Biochemist: The target is a MarR family transcriptional regulator from the Bacteroidota/Chlorobiota group: MKTLKPQDILILLKLITYKDATFVIKNISSALKISQSEISESLERCKNSGLIDSTKKKVMRLALEELLVHGIKYVFPVTPGERVRGVPTAHSVSPMKELIVYNNDDIFVWPHPKGTVRGSAITPLYRTVPEVVQSDEELHQLLAIVDCIRLGKRREVELATEELKKRLAYE

The starting design is a 69-residue minibinder: NAIERFKEVLYDLFQRFKKKKGGNKEDRKRFLRFLKILIKSFAKTNGLSKAEVKELKRFYKKLKALVKQ

A model of the two together, with the target as the first chain:
């Protein structure tokens, strides 16, 4: 059985942002700038892991929630790096930004040469994340919530978990 | 050692699962799949030997039996 990859989380979260199950692999590929072949392989891994249904159209939201809330820090851990320019993540993005009091030393970014924010580097779940989120606010917020959980600070994790559950509970 | 610490993590997750209401068959299957994902990812991240992986799989079987009780 093949091991889950970080982009599988990105792809599942993108599927959550769609309001119905009408799009195909080509749409996901264009939106995330990931090859159609890799999207197809990712959906197969997700099916075999119980994170998407047999049709590969319905995300198994309870399974995804359990993995993100209780497992992601062991599956795809992260350690903040040096300060660089990039695209904000974690509690440097809404809605977490409004929920947490922080200073300039607590800003987190995905590195990006054209980023306008300086902060501690967080490795994104996939290399295209800093680019593709700039035109997709809902995906950006979901990824930032997940990065708060990946970072593991107790208060931030509790607030991010509550917000994640709200976003995964809807259709 | 790292294996024993990780077994403690898995056991802690099992205890939280057992404290939840409504541990029906689907919930148990989902939880067991989740534990398998964690073991595979931990083994890959830490470069575990085949013997160390067998130890975690044996521990998984013990937790699986307890989940079914």

Where do they meet?

Structural biologist: Binder helix 1 lays Val9 on target Tyr74 and Leu13 on target His70. From helix 2, Arg30 rests on target Leu62 and Ala63, and Phe34 on target Glu66, Leu67, His70 and Gly71. Binder Ile37, Leu38, Lys40 and Ser41 meet target Ser49, Gly71, Met1 and Val75, respectively. Every structure and outcome here is computed, not measured.

Biochemist: Say whether giving the binder tyrosine in place of Arg33 and tryptophan in place of Phe34 raises binding.

Structural biologist: It doesn't; predicted binding drops sharply. Arg33 only grazes target Ser49 and Gly50, while Phe34 is surrounded by target residues. Tryptophan may be too bulky there, but the mutant has no reliable pose, and either substitution could be responsible.

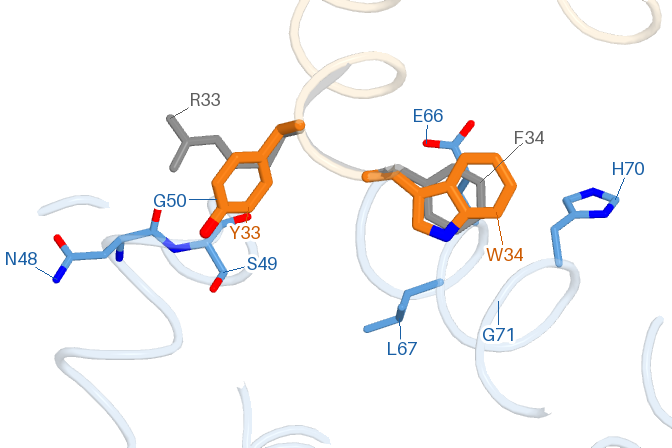
Tyr33 and Trp34 near target Ser49, Glu66, Leu67 and His70, with old side chains gray, new ones orange and target residues blue. Here and below, any dashes link polar atoms that lie close in one sampled model; the discussion ignores those that don't recur across predictions.

Biochemist: Do serine in place of Val9 and tyrosine in place of Arg30 make the binder less effective?

Structural biologist: Yes, far less effective in the prediction. Ser9 still touches target Tyr74, though with less nonpolar surface to offer. Tyr30 hydrogen-bonds to the backbone of target Gly50, but the binder shifts and its Phe34 leaves target His70 and Gly71.

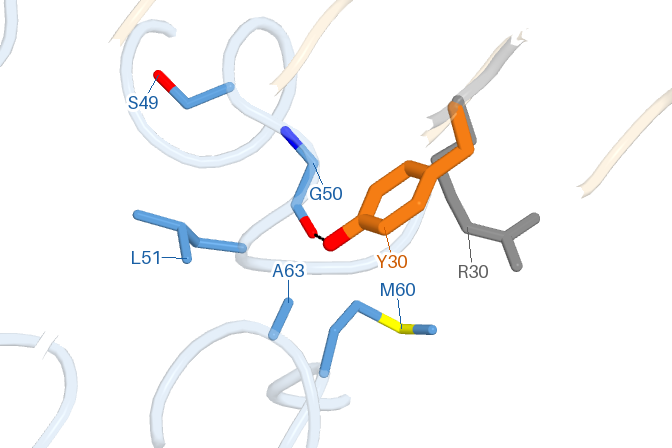
Tyrosine in place of Arg30, near target Gly50 and Ala63.

Biochemist: With arginine in place of Lys20 and glutamine in place of Phe31, would the complex be more or less stable?

Structural biologist: Less stable, as modelled. Position 20, previously without a steady contact, gains a salt bridge to target Glu66. However, position 31 stops brushing that glutamate, and binder Arg30 leaves target Leu62 and Ala63. The starting design remains the incumbent, our best so far.

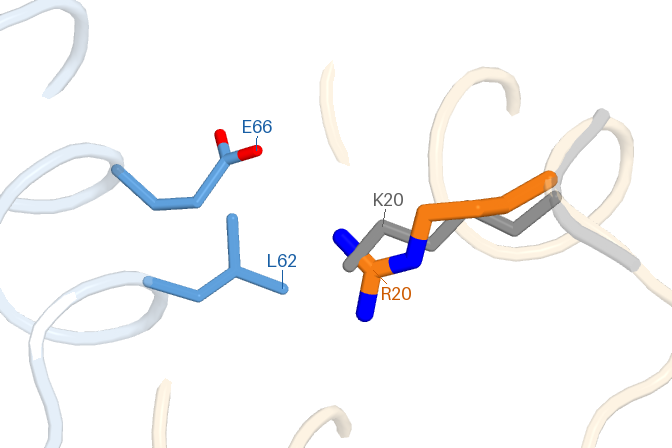
Arginine in place of Lys20, near target Leu62 and Glu66.

Biochemist: Assess whether leucine in place of Ile37 and proline in place of Lys40 damage binding.

Structural biologist: They do; predicted binding suffers badly. The original residues lie against target Ser49 and Met1, and the mutant yields no dependable pose. Proline lacks the backbone NH that helix 2 needs, making it the likelier cause, although it isn't tested alone.

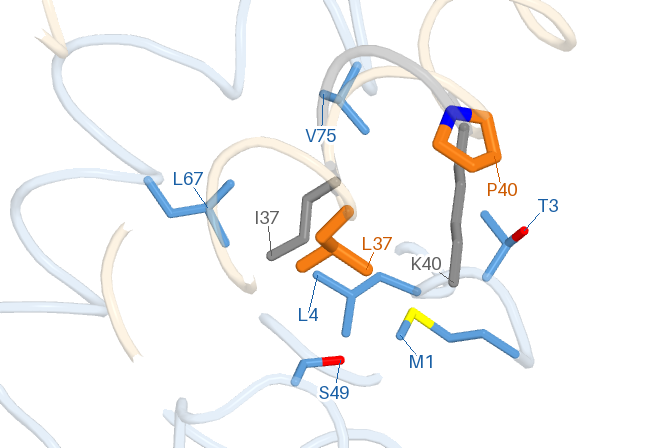
Leu37 and Pro40 near target Met1, Leu4 and Ser49.

Biochemist: If we put methionine in place of Val9 and histidine in place of Phe31, do we lose affinity?

Structural biologist: No, predicted affinity is kept. The longer Met9 reaches target His70 as well as Tyr74, while His31 has no steady partner. The binder shifts, its Arg16 pairing with target Glu66 as its Phe34 leaves that residue. With no net gain, the incumbent stays.

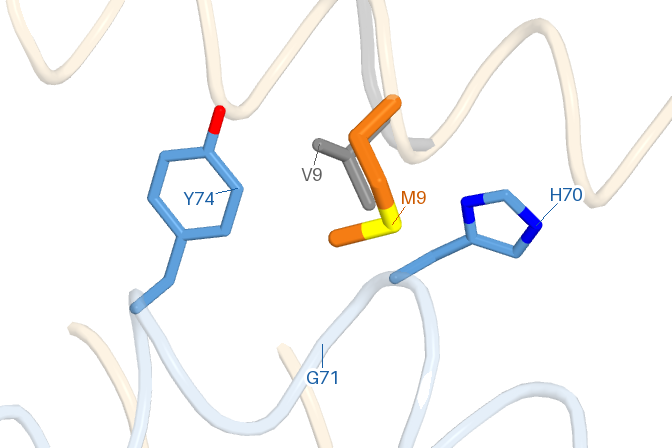
Methionine in place of Val9, near target His70 and Tyr74.

Biochemist: Say whether histidine in place of Asn46 raises binding.

Structural biologist: It doesn't; it lowers predicted binding. Asn46, on helix 2, has no steady contact, whereas histidine hydrogen-bonds to the backbone of target Tyr74. Yet binder Arg30 and Phe34 lose packing, so a gain at one end of the helix may cost the other.

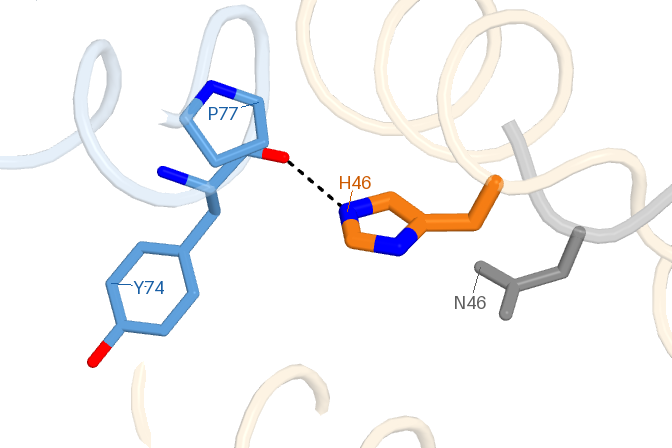
Histidine in place of Asn46, near target Tyr74 and Pro77.

Biochemist: Do arginine in place of Leu13 and glutamate in place of Arg30 render the binder less effective?

Structural biologist: Yes, it is predicted to be much less effective, with no credible pose. One substitution puts a charge where leucine covers target His70; the other reverses a charge beside target Leu62 and Ala63. Either might be unwelcome.

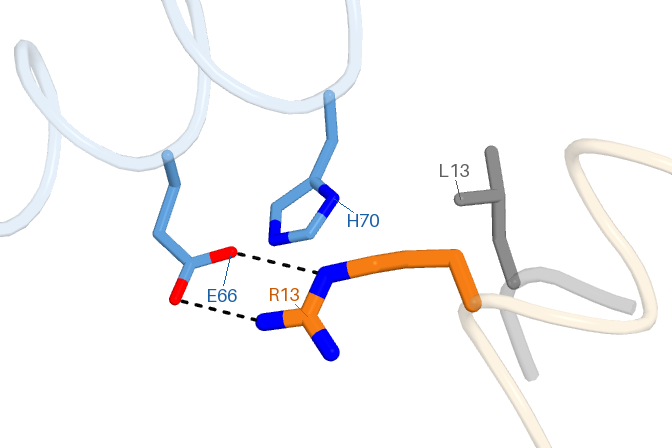
Arginine in place of Leu13, near target Glu66 and His70.

Biochemist: With asparagine in place of Leu13 and asparagine in place of Arg33, is the complex more or less stable?

Structural biologist: Far more stable, by prediction. Asn33 hydrogen-bonds to the backbone of target Ser49, which arginine only skimmed. Asn13 barely reaches target His70, but binder Arg16 now hydrogen-bonds to that histidine and forms a salt bridge with target Glu66. The shorter side chains may allow a closer fit. Both carry forward in the new incumbent.

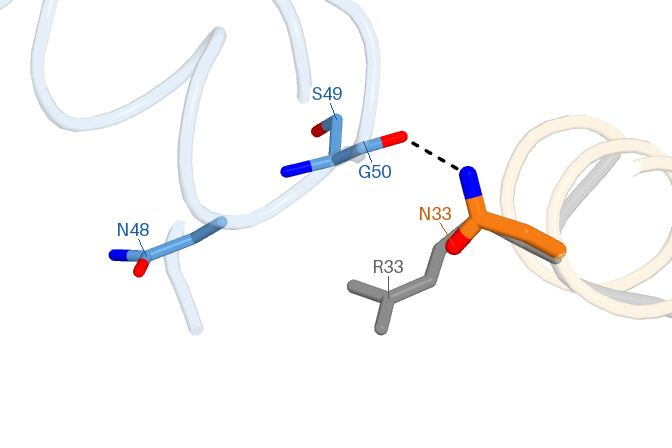
Asparagine in place of Arg33, near target Asn48, Ser49 and Gly50.

Biochemist: Assess whether glutamine in place of Phe31, on its own, damages binding.

Structural biologist: It does; computed binding suffers greatly. Only a faint contact with target Glu66 disappears, too little to explain it. Perhaps the ring supports the binder's own fold, a role histidine could have filled earlier.

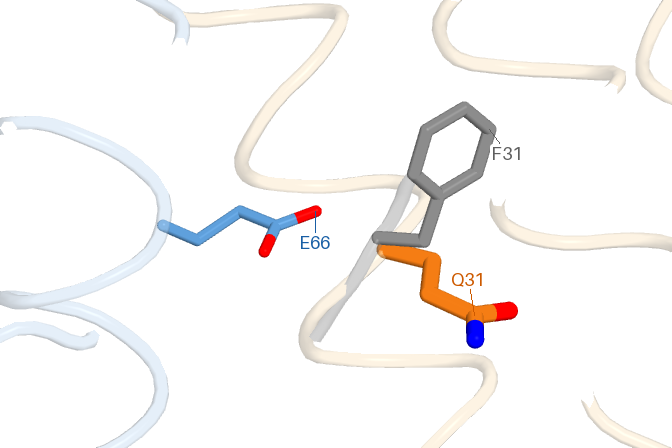
Glutamine in place of Phe31, near target Glu66.

Biochemist: If we put leucine in place of Val9 and arginine in place of Asn33, do we lose affinity?

Structural biologist: Yes, predicted affinity falls steeply. Leu9 stays on target Tyr74. The restored Arg33 rests on target Ser49 and Gly50 without the backbone hydrogen bond, and binder Arg30 and Phe34 lose contacts. That suggests a preference for asparagine at 33, though leucine may contribute.

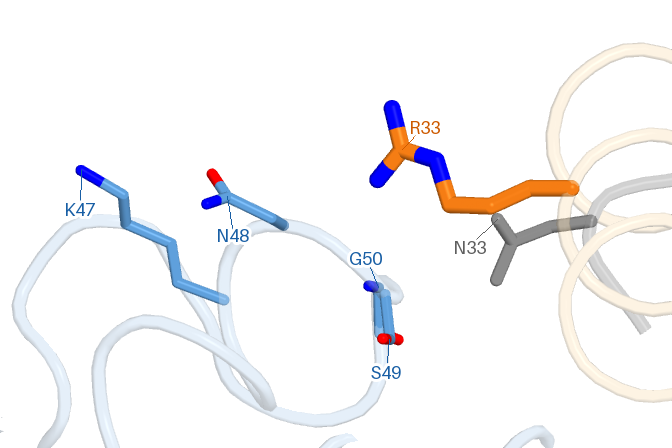
Arginine in place of Asn33, near target Ser49 and Gly50.

Biochemist: Say whether isoleucine in place of Asn13 raises binding.

Structural biologist: It does, in the prediction. Where asparagine grazed target His70, isoleucine packs against target Glu66, plausibly along its nonpolar stem. The binder shifts, bringing its Arg5 and Phe6 onto target Tyr74 and its Val9 onto target His70. That apparently outweighs losing Asn33's hydrogen bond and Arg30's original packing. The incumbent now carries Ile13 and Asn33.

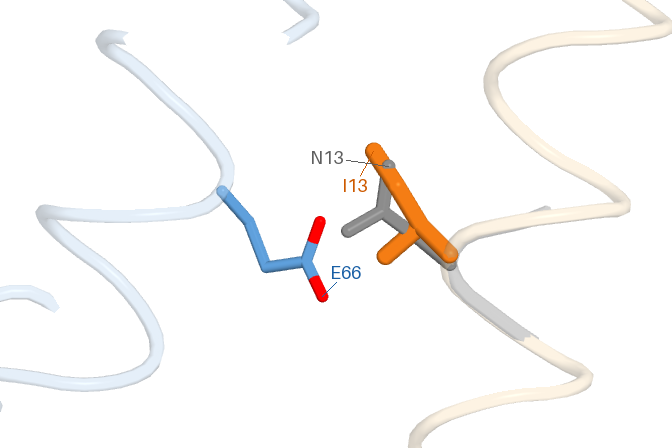
Isoleucine in place of Asn13, near target Glu66.

Biochemist: Do histidine in place of Phe34 and histidine in place of Lys44 make the binder less effective?

Structural biologist: Yes, much less effective, as computed. Phe34 nestles among target Leu51, Ala63, Glu66 and Leu67; His34 exchanges this for a hydrogen bond to the backbone of target Ser49. Position 44 also loosens its hold on target Thr3. I suspect the polar ring suits that largely hydrophobic patch poorly, but the substitutions aren't separated.

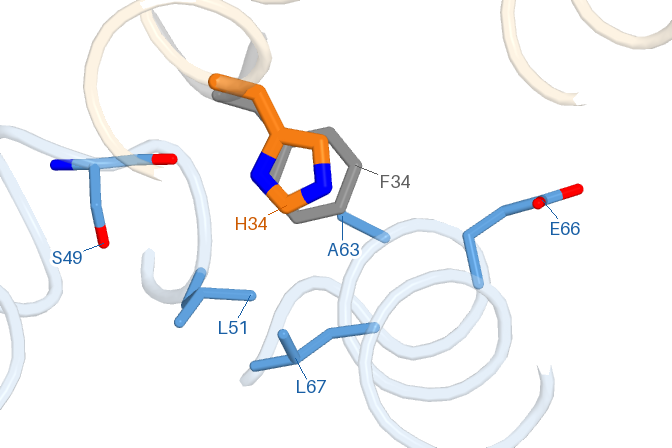
Histidine in place of Phe34, near target Ser49, Leu51, Ala63 and Leu67.

Biochemist: With glycine in place of Lys40 and glutamate in place of Lys61, would the complex be more or less stable?

Structural biologist: About equally stable in the model. Lysine or glycine, position 40 hardly touches target Met1, Lys2 and Thr3. Position 61, on helix 3, has no steady contact with either charge. Neither substitution is kept.

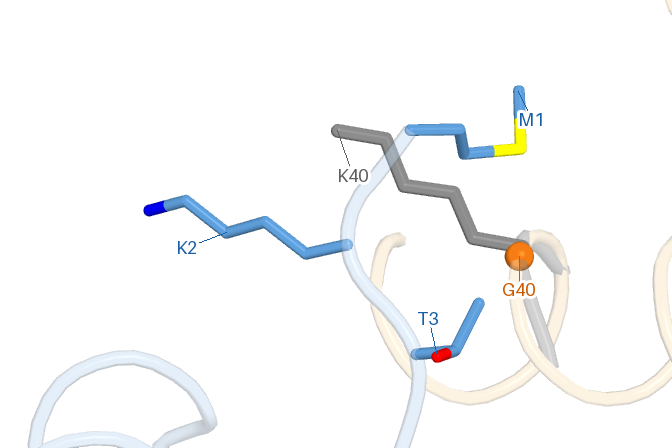
Glycine in place of Lys40, near target Met1, Lys2 and Thr3.

Biochemist: Assess whether alanine in place of Phe14 damages binding.

Structural biologist: It doesn't; predicted binding holds steady. Neither side chain at this helix 1 position engages the target, although binder Arg16 loses some packing against target Glu66. The incumbent stands.

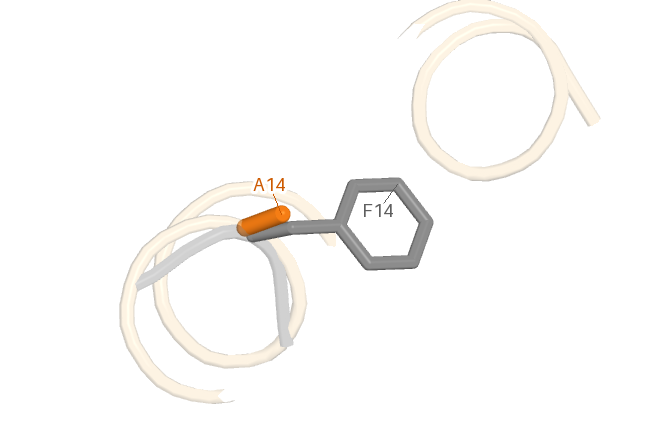
Alanine in place of Phe14, with no target residue close enough to draw.

Biochemist: If we put methionine in place of Arg5 and tryptophan in place of Phe42, do we lose affinity?

Structural biologist: Yes, computed affinity falls a long way. Both original residues lean on target Tyr74. Trp42 still does, but Met5 scarcely reaches it, and binder Val9, Phe34 and Thr45 each lose packing. The larger ring may push the partners apart, or arginine's flat end may be missed.

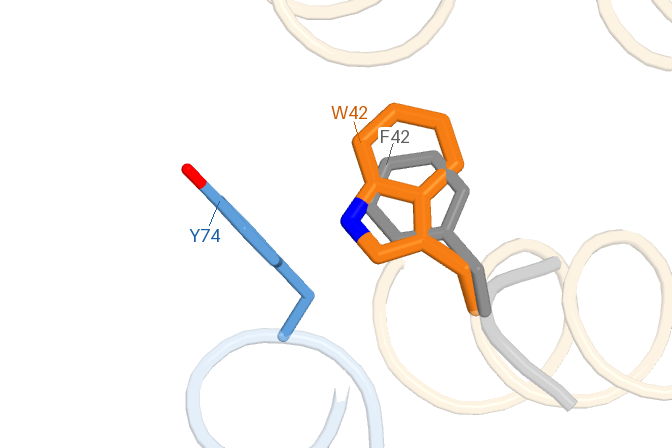
Tryptophan in place of Phe42, near target Tyr74.

Biochemist: Say whether serine in place of Asn1 raises binding.

Structural biologist: It doesn't; predicted binding is flat. The binder's first residue makes no lasting target contact either way. Binder Lys36 and Ile37 pick up target Met1 without evident benefit, so Asn1 stays.

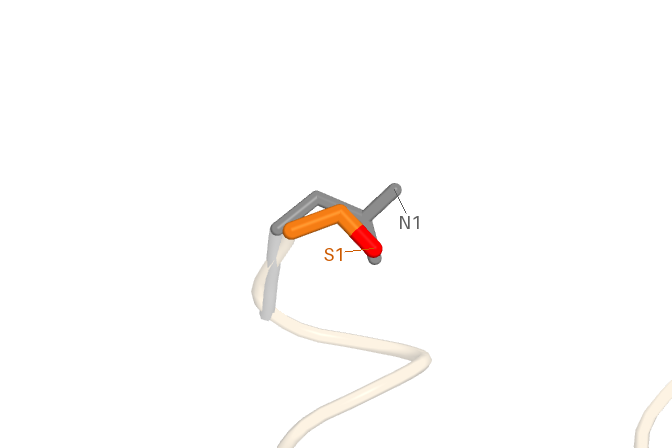
Serine in place of Asn1, with no target residue close enough to draw.

Biochemist: Do asparagine in place of Arg30 and threonine in place of Ser41 render the binder less effective?

Structural biologist: No; about equally effective, by prediction. Position 30 goes from packing on target Gly50 and Met60 to brushing target Ser49 and Gly50. Thr41 preserves serine's hydrogen bond to the backbone of target Leu4 and, with its extra methyl, adds packing on target Leu4 and Phe76. The incumbent is unchanged.

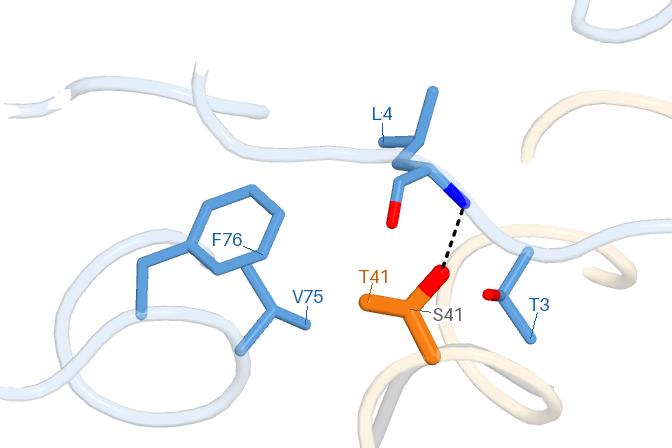
Threonine in place of Ser41, near target Leu4, Val75 and Phe76.

Biochemist: With glycine in place of Lys40 and threonine in place of Ser41, is the complex more or less stable?

Structural biologist: About equally stable, as modelled. Position 40 stays marginal, while Thr41 again keeps the bond to target Leu4 and reaches target Phe76. Serine and threonine seem interchangeable here, presumably because both supply a hydroxyl. Neither substitution carries forward.

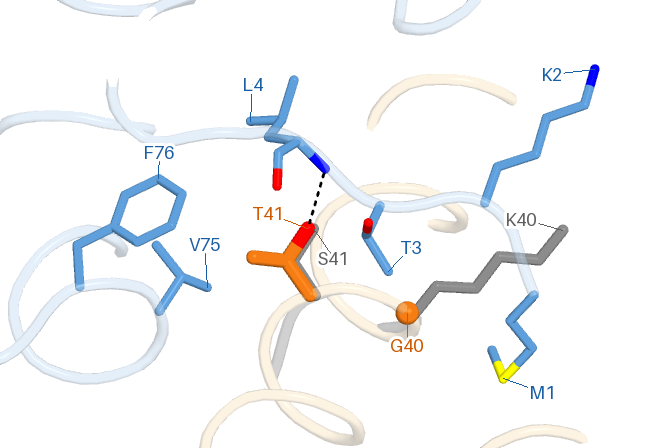
Gly40 and Thr41 near target Thr3, Leu4, Val75 and Phe76.

Biochemist: Assess whether aspartate in place of Arg30 and tyrosine in place of Phe42 damage binding.

Structural biologist: They do; predicted binding suffers severely, and the binder docks differently. Asp30 leaves target Gly50 and Met60 for a salt bridge with target Lys73 and a hydrogen bond to target Tyr74. Tyr42 travels the opposite way, from target Tyr74 to Ser49 and Gly50. These new bonds apparently cannot replace the original arrangement.

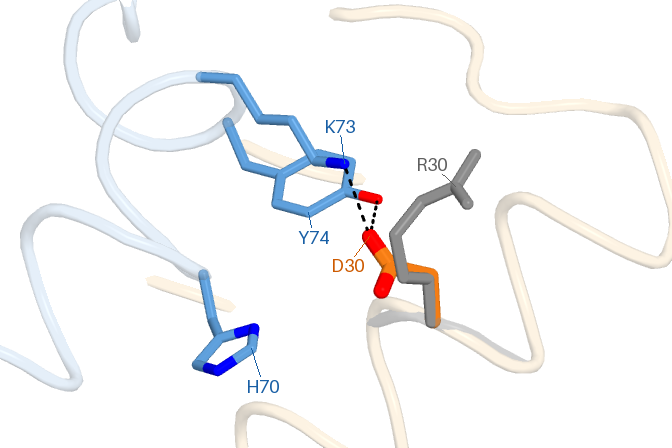
Aspartate in place of Arg30, near target His70, Lys73 and Tyr74.

Biochemist: Which design comes out best overall?

Structural biologist: The one with isoleucine in place of Leu13 and asparagine in place of Arg33. It has a confidently modelled interface and is predicted to bind far better than the start: NAIERFKEVLYDIFQRFKKKKGGNKEDRKRFLNFLKILIKSFAKTNGLSKAEVKELKRFYKKLKALVKQ

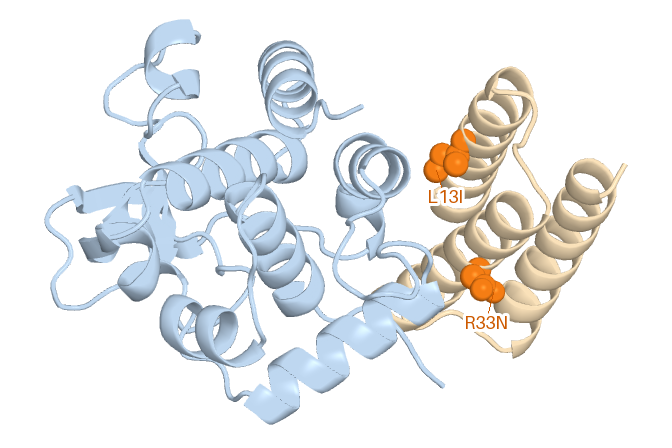
The final complex, with the target pale blue, the binder pale orange and side chains differing from the start as orange spheres.

Biochemist: What does this target want from a binder?

Structural biologist: The predictions favor two helices sharing the interface. Binder Arg5, Phe6, Val9 and Phe42 gather around target Tyr74. Position 13 does best with hydrophobic isoleucine against target Glu66, while binder Arg16 supplies a positive charge for that glutamate and a hydrogen bond to target His70.

On helix 2, they favor phenylalanine at 34 for the patch around target Leu51 and Leu67, and Ile37 against target Thr3, Leu4 and Ser49. Small polar side chains secure the target's backbone: serine or threonine at 41 to Leu4, Thr45 to Val75 and Asn46 to Tyr74. Asparagine looks preferable to arginine at 33, even though its hydrogen bond doesn't persist. Binder positions 1, 14 and 61 appear tolerant.

The predictions argue against glutamine at 31 and histidine at 46. On evidence from paired substitutions only, they also discourage acidic residues or tyrosine at 30, replacing Phe34 or Phe42, and proline within helix 2. Above all, they favor preserving the overall packing, since a new hydrogen bond or salt bridge often accompanies weaker predicted binding when that packing is disturbed.